Reshaping a minibinder against an ArpU family phage regulator

The starting design is a 75-residue, three-helix minibinder, modelled against an ArpU family phage transcriptional regulator from Lentilactobacillus. All structures here are computed, so every effect on binding is a prediction and not a measurement.

Target: MINRTCTIQKAKKYLNEYHDWKIQSIVSSSQKASHECQVRIEALDRMSQVDESTALLADLLKDRYLNRWTLVKTCTDLAEKYDIGFISERTGYRYQNMALLIFAQTIPEQLVCVQ

Starting binder: NDDDDDDDDDEEEKEEKRSLKELSLAELKRMYRHYERVLAGMDTSPFYNPEYTKEIKEELTYQKEEVKRALKAKQ

Computed backbone of the complex, before any changes:
């Protein structure tokens, strides 16, 4: 039913737009740009409230897309924050895809692809 | 990254196995517990649809077993 590849790509695009909205909110004081930033932040905050594992996934998305950290830096920070010992890049990539699929489901249906 | 002799074509999996050997007993125990918690959450959370999480669940199960083997080797 859900097209996973399409849904992940839409979620990535949506989160990647945060950087441009953030710049616009600062340089032009645009209320729309500020709103677009806040919508993404609030969605990740709602995702964080589900449970500890999902909060880790929300933090991963914040690091990767809002802060634009590399996957290596993100995995290092998350392993420290959550007392995991070690998160490899391969595991981090798997978590990123899972996080994007969950994130898409916490946002209005325009991010979830069917068929 | 060629310290281990093998015929494995997947350099990423090879590097992960070397990383596990470098971790302390305490770090490996925390990794194992982490994988257990994630996998248990997948079984009970309404956000995780089994049809599209199956592959991730299989991968995490594999990684948990690799951590278990690394733990056994240090004990």
């Amino acid at each position: 039913m859900i097209n996973r590849t399409c849904t992940i790509q839409k979620a990535k695009k949506y989160l990647n737009e945060y950087h441009d909205w953030k710049i616009q909110s600062i340089v032009s004081s645009s209320q729309k740009a500020s709103h677009e930033c806040q919508v993404r932040i609030e969605a990740l905050d709602r995702m964080s409230q589900v449970d500890e594992s999902t909060a880790l996934l929300a933090d991963l998305l914040k690091d990767r897309y809002l802060n634009r950290w590399t996957l290596v830096k993100t995995c290092t920070d998350l392993a420290e924050k959550y007392d995991i010992g070690f998160i490899s890049e391969r595991t981090g990539y798997r978590y990123q895809n899972m996080a994007l699929l969950i994130f898409a489901q916490t946002i209005p249906e325009q991010l979830v692809c069917v068929q | 990254n060629d310290d281990d002799d093998d015929d494995d074509d997947d350099e990423e999996e090879k590097e992960e196995k070397r990383s596990l050997k470098e971790l302390s007993l305490a770090e490996l125990k925390r990794m194992y517990r982490h994988y257990e918690r994630v996998l248990a959450g997948m079984d009970t959370s309404p956000f995780y649809n089994p049809e599209y999480t199956k592959e991730i669940k299989e991968e995490l199960t594999y990684q948990k077993e690799e951590v278990k083997r690394a733990l056994k080797a240090k004990q």

Binder helices 1 and 2 flank the target loop from D83 to S88, where binder M31 makes a backbone hydrogen bond with target I84. The following binder loop reaches target V50 and I102, and helix 3 lies along the target helix carrying R94, Y95, M98 and L101. Each step below modifies the parent, meaning the best design so far.

The first step combines M42F, Y48K and L60M, and is predicted to reduce affinity. Binder F42 and M60 keep their predecessors' contacts with target M98 and Y95. Loop residue K48 trades a hydrogen bond to target T54 for one to S53 and lies against target M98 and I102. A charge may suit those nonpolar neighbors poorly, but the substitutions cannot be separated.

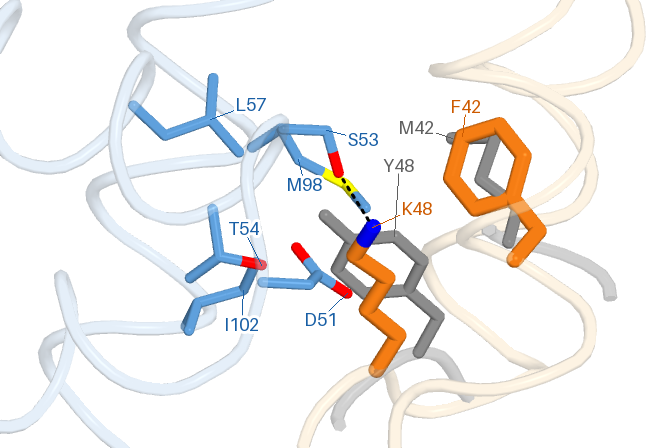
Y48K and M42F near target S53, T54, M98 and I102, with old side chains in gray, new ones in orange and target residues in blue. Here and below, any dashes link polar atoms that lie close in one sampled model; the text follows the consensus of the predictions, so the two can differ.

I56L, in helix 3, is a predicted improvement on the parent and is kept. Isoleucine touches only target M98, whereas leucine also reaches R94 and Y95. Moving the branch away from the backbone probably fits this surface better. Binder E59 gains a salt bridge to target R94, although binder Y35, M42 and Y48 lose contacts.

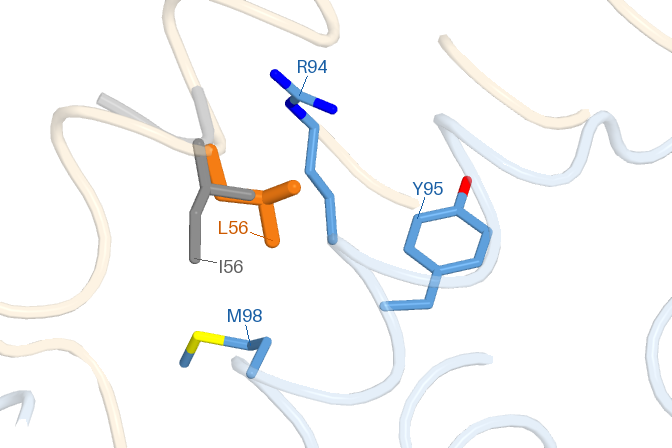
I56L beside target R94, Y95 and M98.

With D5V, R30K and Y52L, the binder is expected to engage more tightly than the parent, and all three carry forward. Binder K30 preserves the salt bridge to target D83 and adds contact with G85. In helix 3, L52 rests on target I2 and L101 as tyrosine did, while V5 only grazes the target. These small changes do not reveal which substitution helps.

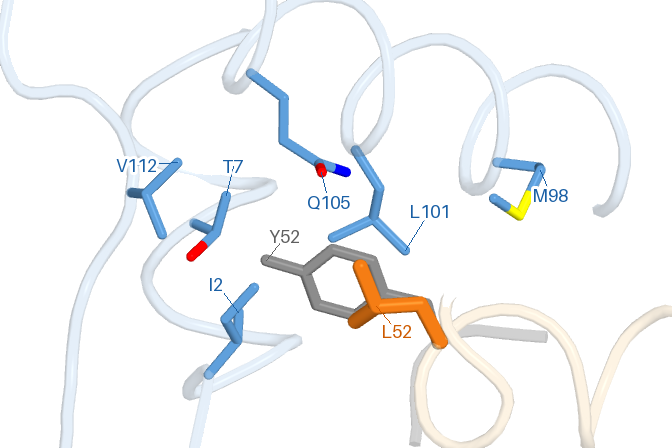
Y52L near target I2, M98, L101 and Q105.

The combination V5Y, R33K and H34W is predicted to reduce affinity sharply. Binder Y5 settles on target Y93, but K33 loses the arginine's salt bridge to target D83. W34 gives up histidine's hydrogen bond to target Y95 for one to E52, and the pose shifts. Helix 2 loses its contacts with target G85, perhaps because the larger ring displaces it.

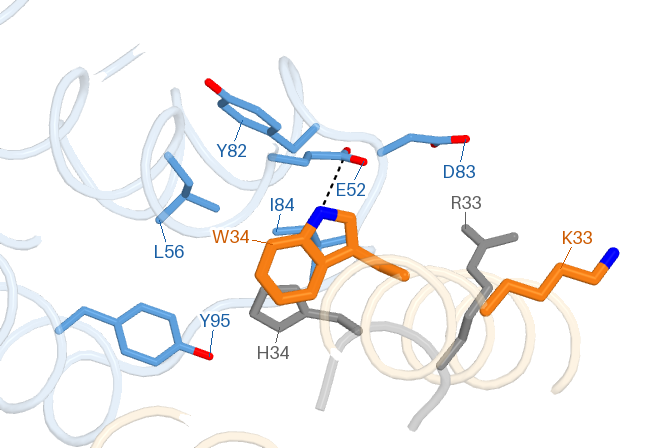
H34W and R33K near target E52, L56, D83, I84 and Y95.

D9S, M31F and Y35F together give a large predicted regression. Binder S9 loses the aspartate's salt bridge to target R94. In helix 2, F31 keeps the backbone bond to target I84 and adds contact with I87, while F35 lies against target T91. The lost charge pair or the bulk at position 31 could be responsible.

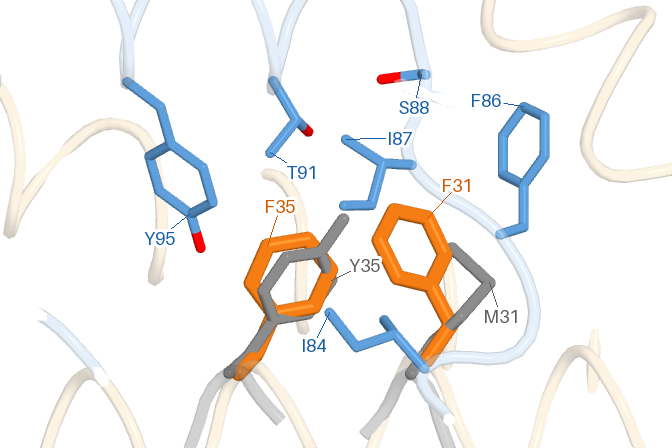
M31F and Y35F near target I84, F86, I87 and T91.

Carrying H34F alone, the binder is modelled to engage about as tightly as the parent, which stays. Phenylalanine cannot make the hydrogen bond to target Y95, and in a different pose it nestles among target S53, L56, L57, Y95 and M98. The nonpolar packing may offset the lost bond.

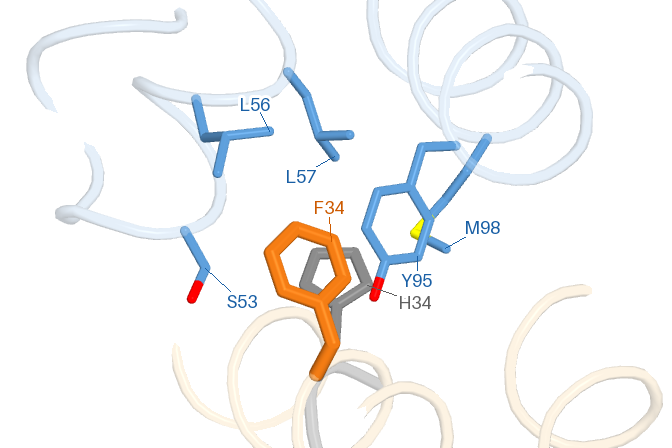
H34F near target S53, L56, L57, Y95 and M98, with the old binder laid onto the new pose.

V5F, L56Y and E59S are jointly predicted to lower affinity. Binder F5 finds no stable contact, and Y56 leaves target Y95 while reaching N97 and L101. S59 hydrogen-bonds to target R94 but loses the salt bridges to R90 and R94. Tyrosine may be too long for the leucine's site, or serine too short to cover its neighbors.

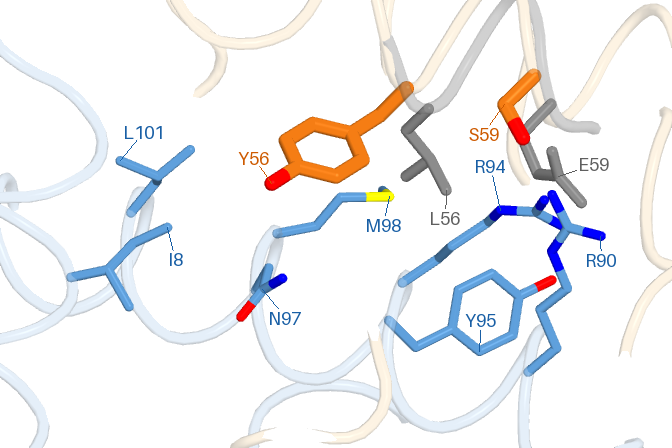
L56Y and E59S near target R90, R94, Y95, N97 and L101.

E16V, E55R and L60K produce a severe predicted setback, and the model cannot place the binder reliably. In the parent, binder E16 hydrogen-bonds to target S88, E55 pairs with target R4, and L60 rests on target Y95. With no trustworthy new contacts, I can only infer that arginine facing arginine, or lysine replacing a hydrophobic contact, is costly.

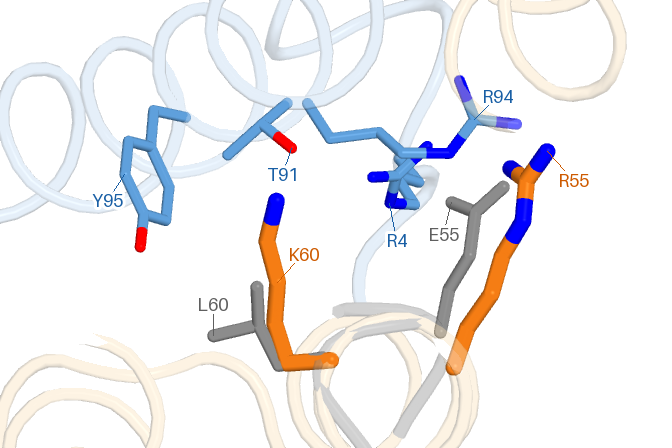
E55R and L60K near target R4, R94 and Y95, with the variant laid onto the earlier design's pose.

The binder bearing E12D, R33F and L52Q is expected to hold less tightly than the parent. Binder D12 leaves target R90 and sits near the like-charged target E89, while F33 forfeits the salt bridge to target D83. Q52 exchanges packing on target I2 and L101 for a hydrogen bond to Q105. Any of these could contribute.

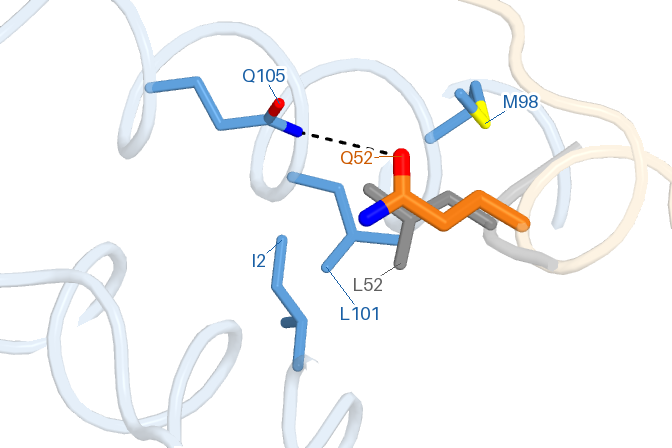
L52Q near target I2, L101 and Q105.

E16N, S19A and V38R are strongly affinity-reducing in the prediction. Binder N16 loses the hydrogen bond to target S88, while A19 still touches target F86. In helix 2, R38 reaches target Y95 and bonds to the backbone of S53, where valine scarcely made contact. Accommodating a long, charged side chain here may cost more than that bond returns.

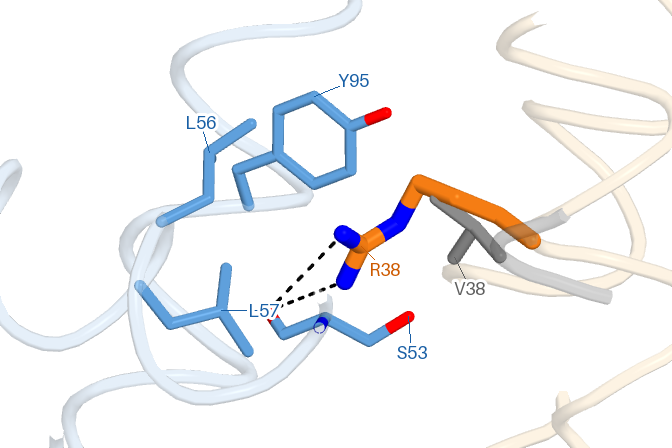
V38R near target S53, L56, L57 and Y95.

K30R, P46I and L52V amount to a computed regression. Binder R30 makes the same contacts as lysine, and loop residue I46 gains target V50. V52 leaves target I2, touching M98 and L101 and making a backbone hydrogen bond to target R4. Valine's shorter reach or the loss of proline's rigidity might matter, but the contacts do not settle it.

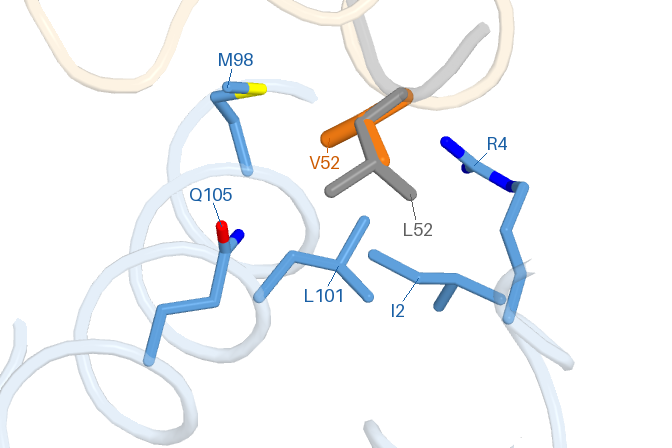
L52V near target I2, R4, M98 and L101.

With E16N alone, the binder is predicted to engage about as well as the parent, which is retained. The hydrogen bond to target S88 disappears and the pose shifts, so that bond seems dispensable. This points toward S19A or V38R in the earlier combination.

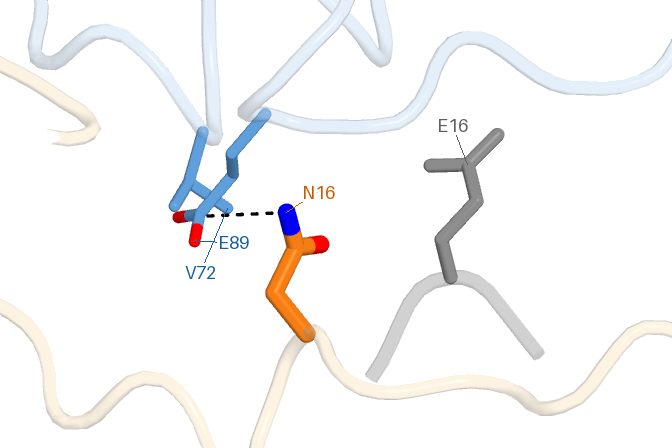
E16N with target V72 and E89, the old binder laid onto the new pose.

S19I, Y48I and E59M are predicted to enhance affinity, and this variant becomes the parent. Binder I19 stays on target F86, and I48 packs against target V50 and I102, where tyrosine no longer had a stable contact. M59 replaces the salt bridges to target R90 and R94 with packing on R94 and Y95. The pose shifts, so binder D9 and E12 gain hydrogen bonds to target Y93 and binder H34 loses its bond to Y95. Better hydrophobic coverage is a plausible cause, though no single substitution can take the credit.

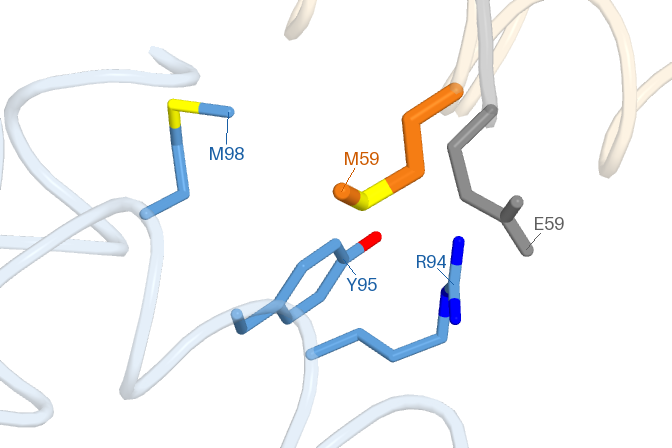
E59M beside target R94, Y95 and M98, with the old binder laid onto the new pose.

D3E shows no clear predicted change from the parent and is not kept. Either acid, near the binder's N terminus, only brushes target K12, so the extra length probably has little to act on.

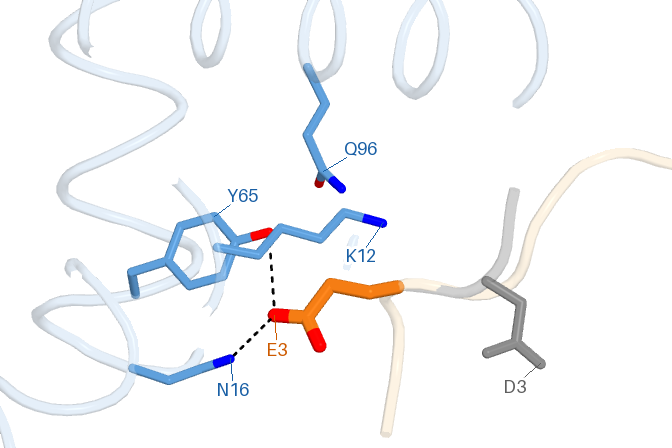
D3E near target K12, N16, Y65 and Q96.

The binder bearing E27D is expected to match the parent, which again stays. In helix 2, the shorter acid sits against target G85, which glutamate only skims, and binder M31 gains packing on target I84. Neither brings an evident benefit.

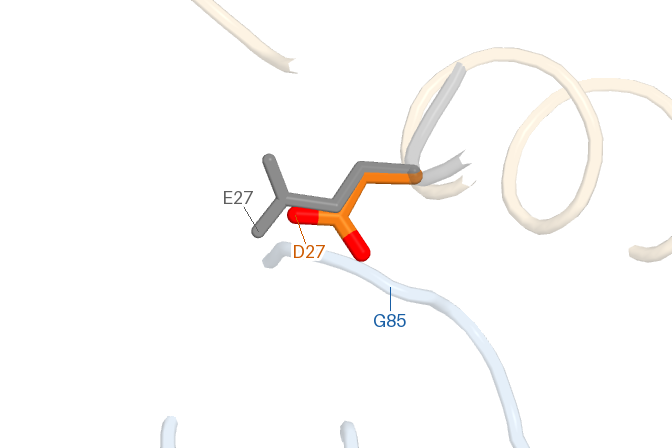
E27D beside target G85.

E15I, H34F and Y35F are together predicted to be affinity-neutral and are not adopted. Binder F34 adds target L56 and Y82 to its contact with I84, F35 remains peripheral, and I15 has no lasting contact. Helix 1 loses its hydrogen bonds to target Y93 but gains a salt bridge to R90, so gains and losses may cancel. Y35F being tolerated here casts suspicion on its earlier companions, D9S and M31F, although the parent differs.

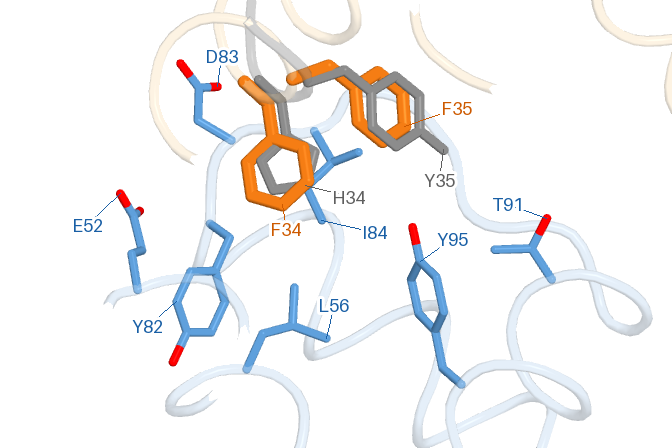
H34F and Y35F near target L56, Y82, I84, T91 and Y95.

E15I alone leaves predicted binding essentially unchanged, and the parent stands. Neither side chain at this helix 1 position holds a contact with the target, which likely explains the indifference.

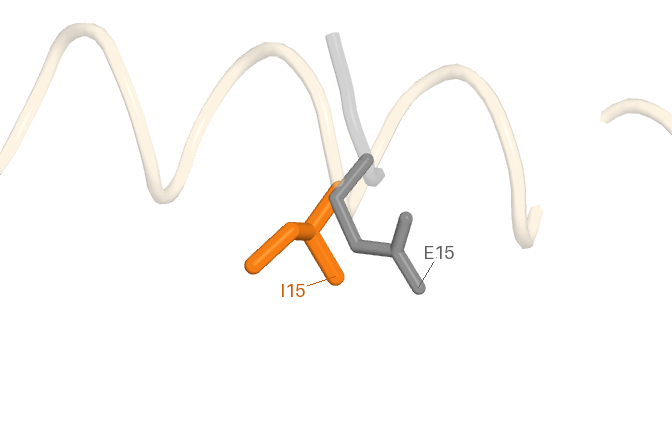
E15I, with no target residue close enough to draw.

The best design overall carries D5V, S19I, R30K, Y48I, Y52L, I56L and E59M. It is predicted to bind far better than the start, with a confidently modelled interface.

Final binder: NDDDVDDDDDEEEKEEKRILKELSLAELKKMYRHYERVLAGMDTSPFINPELTKELKEMLTYQKEEVKRALKAKQ

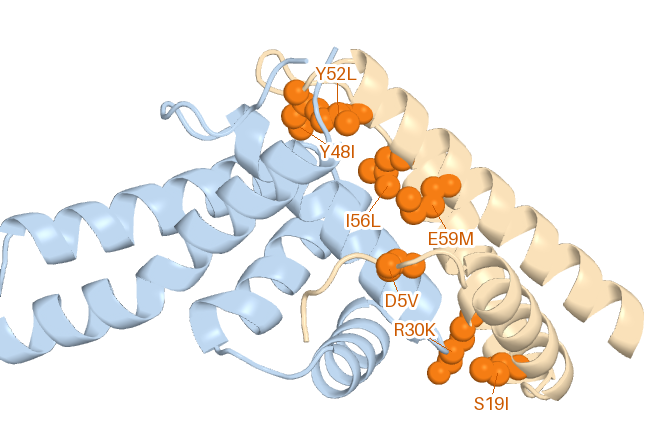
The final complex, with the target in pale blue, the binder in pale orange and side chains that differ from the start as orange spheres.

Against this target, the predictions favor medium-sized, nonpolar side chains along binder helix 3. L52, L56, M59 and L60 cover target L57, R94, Y95, M98 and L101, and leucine at 56 is the only gain traced to a single substitution. Binder I48 extends that surface to target V50 and I102, while I19, L23 and M31 gather around target F86, with M31 also bonding to the backbone of I84.

Around this core, the models favor complementary charges: binder E55 for target R4, acidic helix 1 residues near target R90 and Y93, and bases at binder 30 and 37 for target D83 and E52. Binder positions 3, 15 and 27 tolerate the changes tried, as do asparagine at 16 and phenylalanine at 34. The predictions argue against positive charge at binder 38, 48, 55 or 60, bulkier rings such as F31, W34 or Y56, glutamine or valine at 52, and giving up R33 or D9. Each of those comes from a combined step, so treat it as a caution and not an isolated effect.